The target was a type II toxin-antitoxin system RelE/ParE family toxin from Archaea.

Target sequence: MEYNLKPTKFFLQQLDELSDAAAELISKKLKLVKDNPFRNKRIKGHSLFLFRIRFADNKKEKRVIYLVDKPDVKILCILDREKEYRDLQKYLGKLGYL

Starting nanobody, numbered sequentially along the chain: EVQLVESGGGLVQPGGSLTLSCAASGFEFVLYFMAWYRQAPGKKRELVAGITPSGITNYADSVKGRFTISRDNAKNSVYLQMNSLRAEDTAVYYCAAGPTSHNTSVEAVDYWGQGTLVTVSS

Co-folded model of the target and the binder:
């Protein structure tokens, strides 16, 4: 059974700003998430099913963060490596998940 | 299988209006830059209008103010509202999907529709 990808507006705005190569890579990886969202690394320390996809954009390491909430996969945001999981907790709070 | 299916083309008088539609399937539409291109007889295929995943639009100078691109992510559809049509707008109009708005060249397009003919004449 495929999941439904539900990107947030914030994620789509961030996606618009990525390089062509990074946007294409993310699109391919998210297609695989539709089939099996549990293949990527789970972010531990939360009760939520949070996962990350690592990628590089112009040599900067970044992460796509998504939440599995069957039958949906909510694509929440892109984080820079420097902004780590402290910013994730702030974003989840603003979105009402904490 | 990826499909882009255009509709809404036809014959219209100068000054008239048409709405083109493109129904997309077989790929994650919501993540793609979508665009309309056109090709008049004897001319190169050119960008008409594009729209990013977040809804930011761009237009060729020749159509700015007359044409409006929009998308409906729930219906996997993109539209082109064409107003104040002129004879020089006569062309085959193609729906297109690509990874970004940064490269609008024909070679950067991932998927093409079959095209729909728009004829503007008296």
């Amino acid at each position: 059974m495929e999941y439904n990808l539900k990107p947030t507006k914030f994620f789509l705005q961030q996606l618009d700003e990525l390089s062509d190569a990074a946007a294409e890579l993310i699109s391919k990886k998210l297609k695989l998430v539709k089939d099996n969202p549990f293949r990527n690394k789970r972010i531990k320390g939360h009760s939520l099913f949070l996962f990350r996809i690592r990628f590089a954009d112009n040599k900067k390491e970044k992460r796509v963060i998504y939440l599995v909430d069957k039958p949906d996969v909510k694509i929440l945001c892109i984080l820079d490596r420097e902004k780590e999981y402290r910013d994730l907790q702030k974003y989840l709070g603003k979105l009402g998940y904490l | 299988e990826v499909q882009l299916v255009e509709s809404g083309g036809g014959l219209v008088q100068p000054g008239g209006s048409l709405t083109l539609s493109c129904a997309a399937s077989g790929f994650e539409f919501v993540l793609y830059f979508m665009a309309w291109y056109r090709q008049a007889p004897g001319k190169k295929r050119e960008l008409v209008a594009g729209i990013t995943p977040s809804g930011i639009t761009n237009y060729a100078d020749s159509v700015k103010g007359r044409f409006t691109i929009s998308r409906d992510n729930a219906k996997n559809s993109v539209y082109l509202q064409m107003n104040s049509l002129r004879a020089e707008d006569t062309a085959v109009y193609y729906c297109a999907a690509g990874p970004t708005s940064h490269n609008t060249s024909v070679e950067a397009v991932d998927y093409w529709g079959q095209g729909t003919l728009v004829t503007v004449s008296s």

Every effect reported here rests on how a structure prediction model scored the interface, so structures and outcomes alike were computed rather than measured.

## Step 1: V30G

V30G, in the binder's CDR1, was predicted to impair binding severely. Val30 had rested against target Pro7, and with glycine in its place the model could no longer position the binder reliably. Glycine removes a nonpolar side chain and loosens the backbone, and either effect may have contributed. The starting design remained the parent, the best design so far and the base for the next edit.

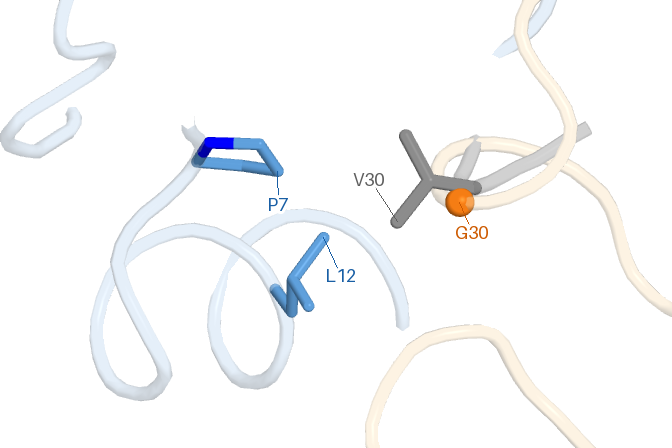
V30G near target Pro7 and Leu12, with the old side chain in gray, the new one in orange and target residues in blue. These views use one predicted model apiece and draw its polar contacts as dashes; the description keeps to bonds found in a majority of the models.

## Step 2: E28R

E28R, also in CDR1, scored far below the parent and was discarded. Binder Glu28 had lain against target Leu5 and Lys34, forming a salt bridge with the lysine. The variant had no dependable binding geometry, plausibly because arginine replaced that attraction with repulsion between positive charges.

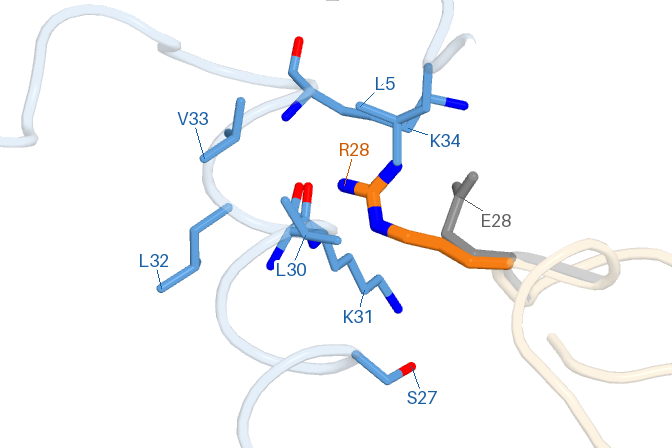
E28R laid onto the parent's pose, near target Leu5, Lys31 and Lys34.

## Step 3: I56Y

With I56Y in CDR2, the modelled interaction got weaker, and the parent stood. Both isoleucine and tyrosine only grazed target Asp16, so the larger ring added nothing there. Elsewhere, binder Leu31 lost its contact with target Leu15, which may reflect a small shift in the fit.

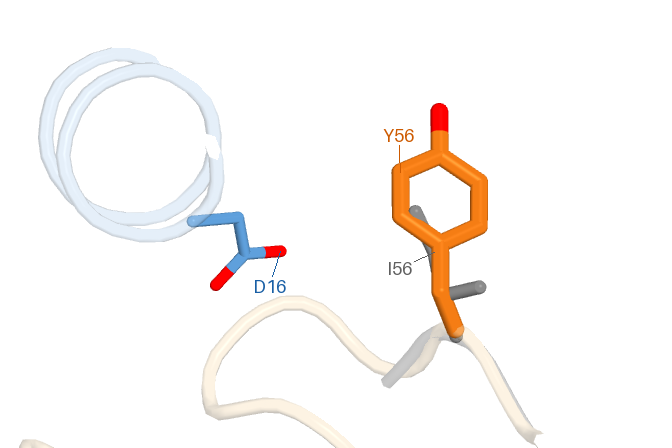
I56Y beside target Asp16.

## Step 4: T52V

The CDR2 edit T52V was expected to hurt binding and was dropped. Binder Thr52 had both touched and hydrogen-bonded to target Asp16, whereas the variant's placement was uncertain. Valine has nearly the shape of threonine but carries a methyl in place of the hydroxyl, which points to the hydrogen bond as the important loss.

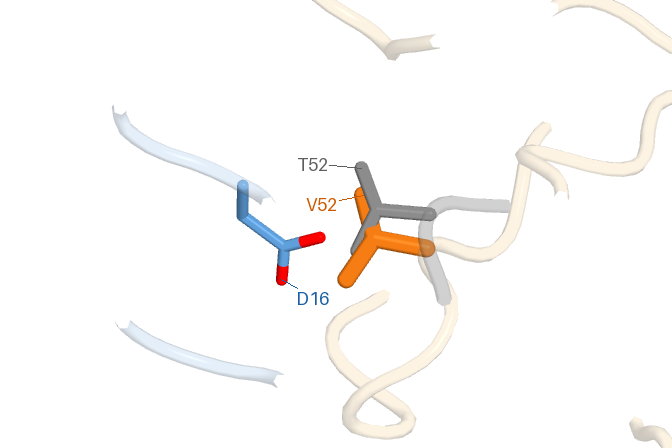
T52V next to target Asp16.

## Step 5: V30L

V30L made the design less likely to bind, by the model, and was not kept. Leucine met target Pro7 from CDR1 just as valine had, so the contacts did not explain the decline. The shorter, beta-branched valine may have suited the available space better.

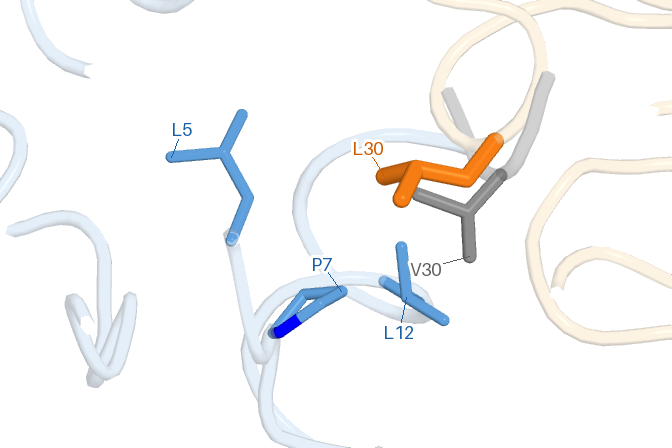
V30L with target Leu5, Pro7 and Leu12.

## Step 6: D110K

D110K, in CDR3, was predicted to improve binding greatly, and the variant became the parent. Binder Asp110 had made no consistent contact with the target, and the new lysine only brushed target Glu24. So slight a contact suggests an electrostatic cause. Charges act at a distance, and exchanging a negative one for a positive one should suit a target surface bearing Asp16, Glu17, Asp20 and Glu24.

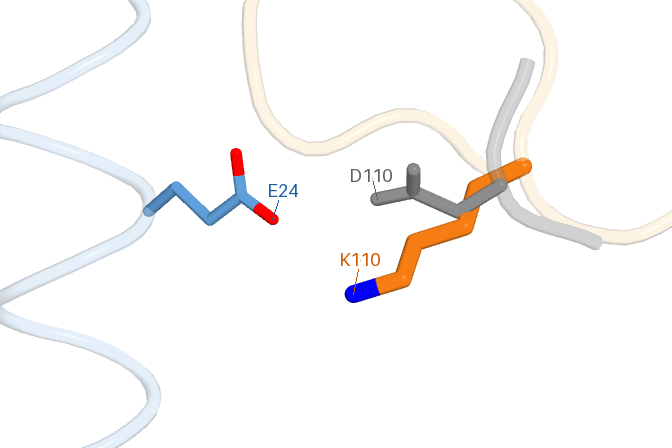
D110K near target Glu24.

## Step 7: L31Y

L31Y, in CDR1, scored below the new parent and was set aside. Binder Leu31 had nestled against target Leu15, Ser27 and Leu30. Tyrosine gave up Ser27, kept both leucines and also reached target Leu5, Pro7, Phe11 and Leu12. However, binder Glu28 lost its packing against target Leu5 and Lys34, so the bulky ring may have gained its reach at a neighbour's expense.

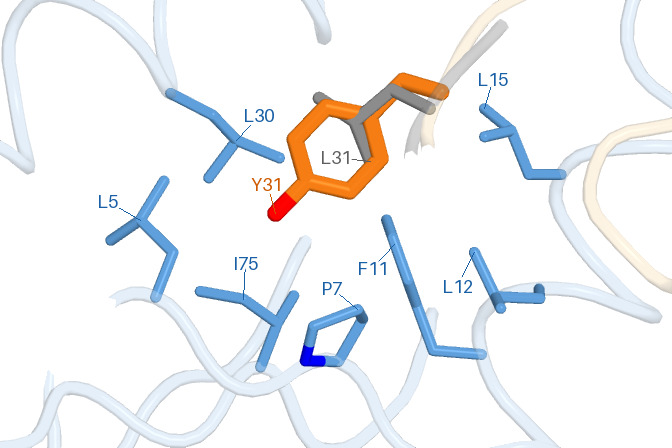
L31Y among target Leu5, Pro7, Phe11, Leu12, Leu15 and Leu30.

## Step 8: H102K

H102K, in CDR3, left predicted binding essentially unchanged, and the parent was retained. Binder His102 had formed a hydrogen bond with target Asp20, while lysine bonded instead to the backbone of target Asp16 and Leu18. One polar arrangement apparently replaced another of similar value.

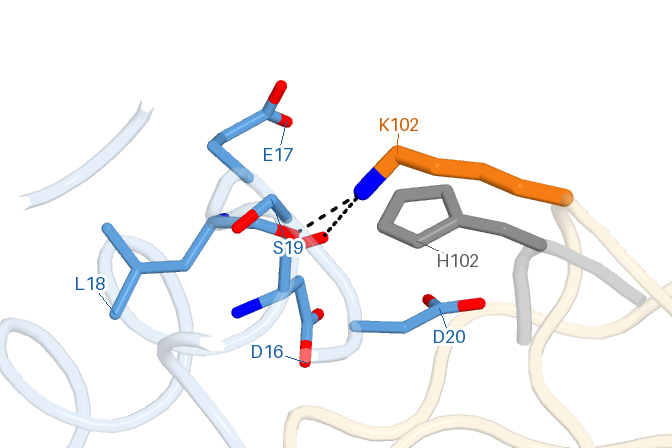
H102K alongside target Asp16, Leu18 and Asp20.

## Step 9: H102N

H102N scored about level with the parent and was not adopted. Asparagine lost the histidine's hydrogen bond to target Asp20 and found no lasting contact of its own. That bond therefore seemed to contribute little in this parent.

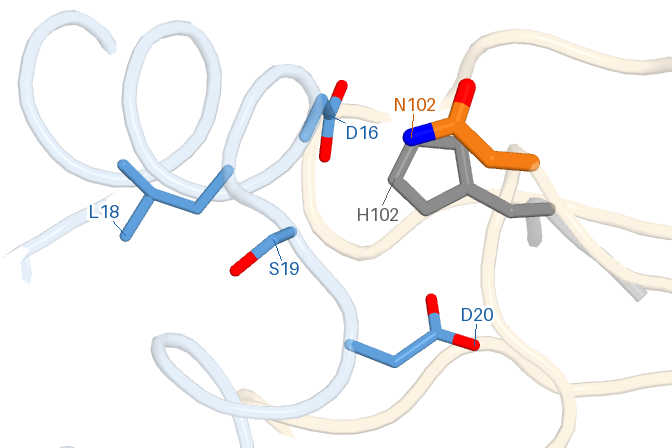
H102N near target Asp16, Leu18, Ser19 and Asp20.

## Step 10: H102G

With H102G, the modelled interaction got much weaker, so histidine stayed. Glycine made no stable target contact, but neither had the tolerated asparagine. Here the surrounding CDR3 contacts also changed: binder Thr100 lost its hydrogen bond and packing with target Asp20 and met target Leu15 and Ala23, while binder Pro99 came against Asp20. A likely reading is that glycine's flexibility let the loop settle into a less favorable shape.

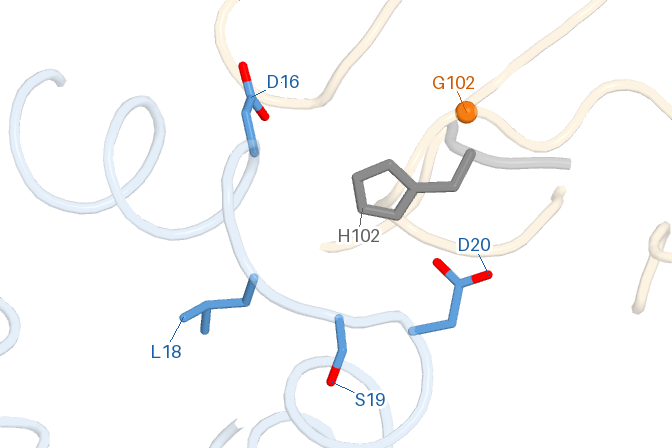
H102G near target Asp16, Leu18, Ser19 and Asp20.

## Step 11: L31D

L31D was expected to hurt binding badly and was rejected. The CDR1 leucine had sat against target Leu15, Ser27 and Leu30, and with aspartate the model found no convincing arrangement of the complex. A carboxylate is costly to strip of water, and this largely nonpolar patch probably offered little in return.

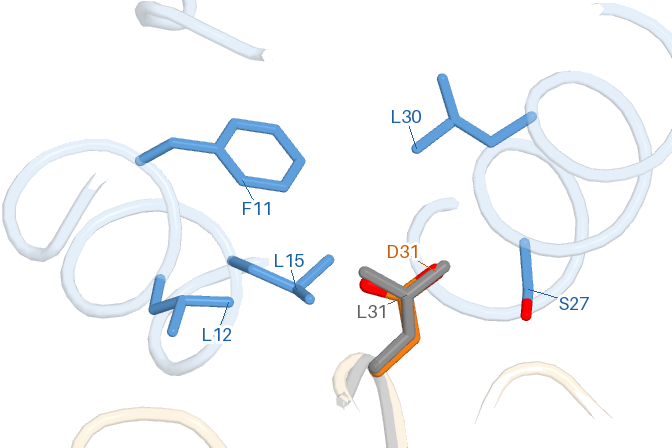
L31D laid onto the parent's pose, near target Leu15, Ser27 and Leu30.

## Step 12: P99H

P99H, in CDR3, made the design more likely to bind, by the model, and was carried forward with D110K. In the parent, Pro99 had lacked a consistent target contact, whereas histidine lay along a target helix at Ala23, Glu24 and Ser27. Binder Val30 also gained contact with target Leu12, and binder His102 gained a hydrogen bond to the backbone of target Asp16. The polar ring plausibly suited this partly polar helix face, although removing proline's backbone constraint may also have helped.

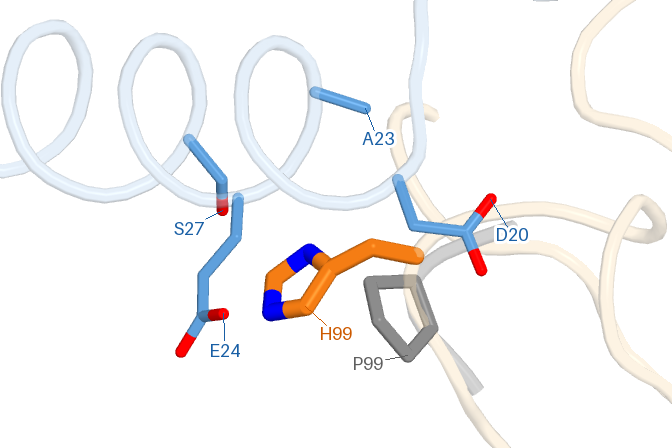
P99H with target Asp20, Ala23, Glu24 and Ser27.

## Step 13: L31Y

L31Y, now made on the parent carrying His99, was predicted to impair binding sharply and was discarded. Leucine had touched target Leu15 and Leu30, to which tyrosine again added Leu5, Pro7, Phe11 and Leu12. Once more, binder Glu28 lost contact with target Leu5. The repeated pattern supported the idea that a large ring disturbed the seating of CDR1.

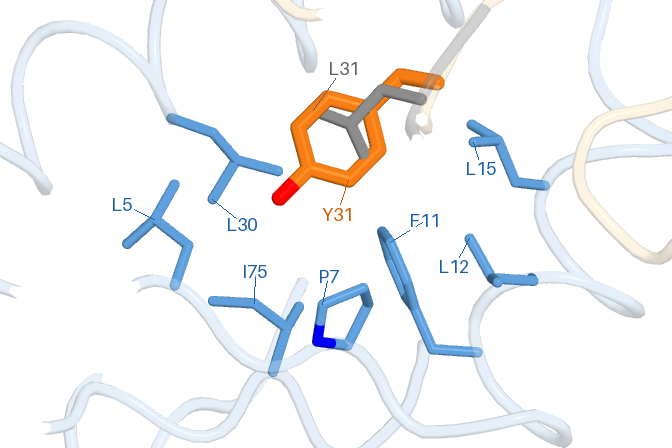
L31Y in the His99 background, among target Leu5, Pro7, Phe11, Leu12, Leu15 and Leu30.

## Step 14: V30L

V30L, repeated on this parent, scored below it and was dropped. Binder Val30 now touched both Pro7 and Leu12 of the target, but leucine kept only Pro7. As both side chains are hydrophobic, shape was the likelier cause.

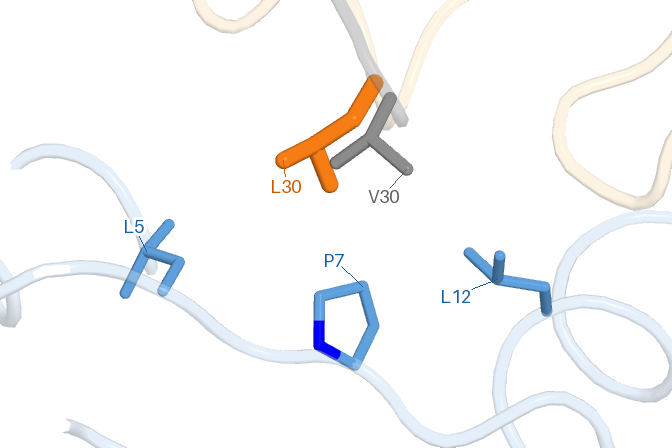
V30L in the His99 background, with target Leu5, Pro7 and Leu12.

## Step 15: V30W

V30W weakened the modelled interaction, and valine was retained. Tryptophan preserved the contacts with target Pro7 and Leu12 and extended to Leu5 and Phe11. Over in CDR3, however, binder His102 lost its hydrogen bond to the backbone of target Asp16. Making room for the indole may have compromised the fit elsewhere.

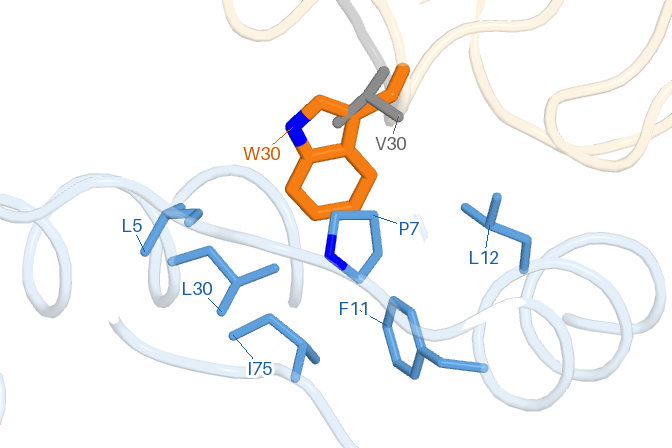
V30W among target Leu5, Pro7, Phe11 and Leu12.

## Step 16: E28D

E28D, in CDR1, was expected to help binding and was kept. Like glutamate, aspartate rested against target Leu5 and Lys34 and formed the salt bridge with the lysine. Meanwhile binder Val30 lost contact with target Leu12, and binder Leu31 with target Leu15, so the contacts did not account for the gain. Possibly the shorter side chain held the same charge pair in a better geometry.

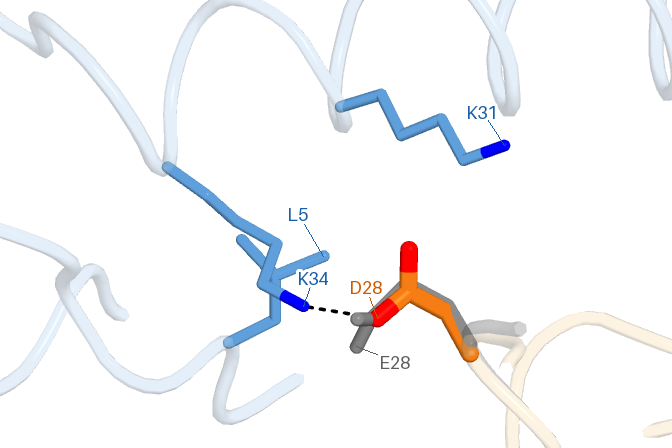
E28D beside target Leu5, Lys31 and Lys34.

## The resulting design and the target's preferences

The best design was E28D+P99H+D110K, which scored far above the starting nanobody and had a confidently predicted interface.

Final sequence: EVQLVESGGGLVQPGGSLTLSCAASGFDFVLYFMAWYRQAPGKKRELVAGITPSGITNYADSVKGRFTISRDNAKNSVYLQMNSLRAEDTAVYYCAAGHTSHNTSVEAVKYWGQGTLVTVSS

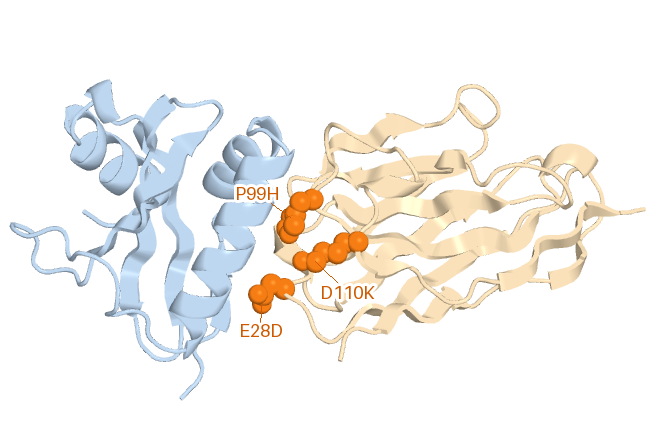
The final complex, with the target in pale blue, the binder in pale orange and the side chains of E28D+P99H+D110K as orange spheres.

In CDR1, the predictions favored an acid at position 28, preferably aspartate, to pair with target Lys34. Beside it they favored modest aliphatic side chains, with binder Val30 against target Pro7 and binder Leu31 against target Ser27 and Leu30. In CDR2, they favored the hydroxyl of Thr52 for bonding to target Asp16, and isoleucine over tyrosine at position 56. Binder Ser54 also bonded to target Asp16 and binder Pro53 touched target Leu15, though neither was varied.

In CDR3, the model preferred lysine to aspartate at position 110, near the target's acidic surface. It also preferred histidine to proline at 99, where the ring lay on the helix and, in the final design, hydrogen-bonded to target Ser27. Binder residues 101 to 103 made backbone hydrogen bonds with target Asp20, and position 102 had accepted histidine, lysine or asparagine about equally.

The predictions argued against a positive charge at binder position 28, an acid at 31, loss of the hydroxyl at 52 and glycine at 30 or 102. They also disfavored larger side chains at 30 and 31, where aromatic rings touched more of the target yet consistently scored below the smaller residues they replaced.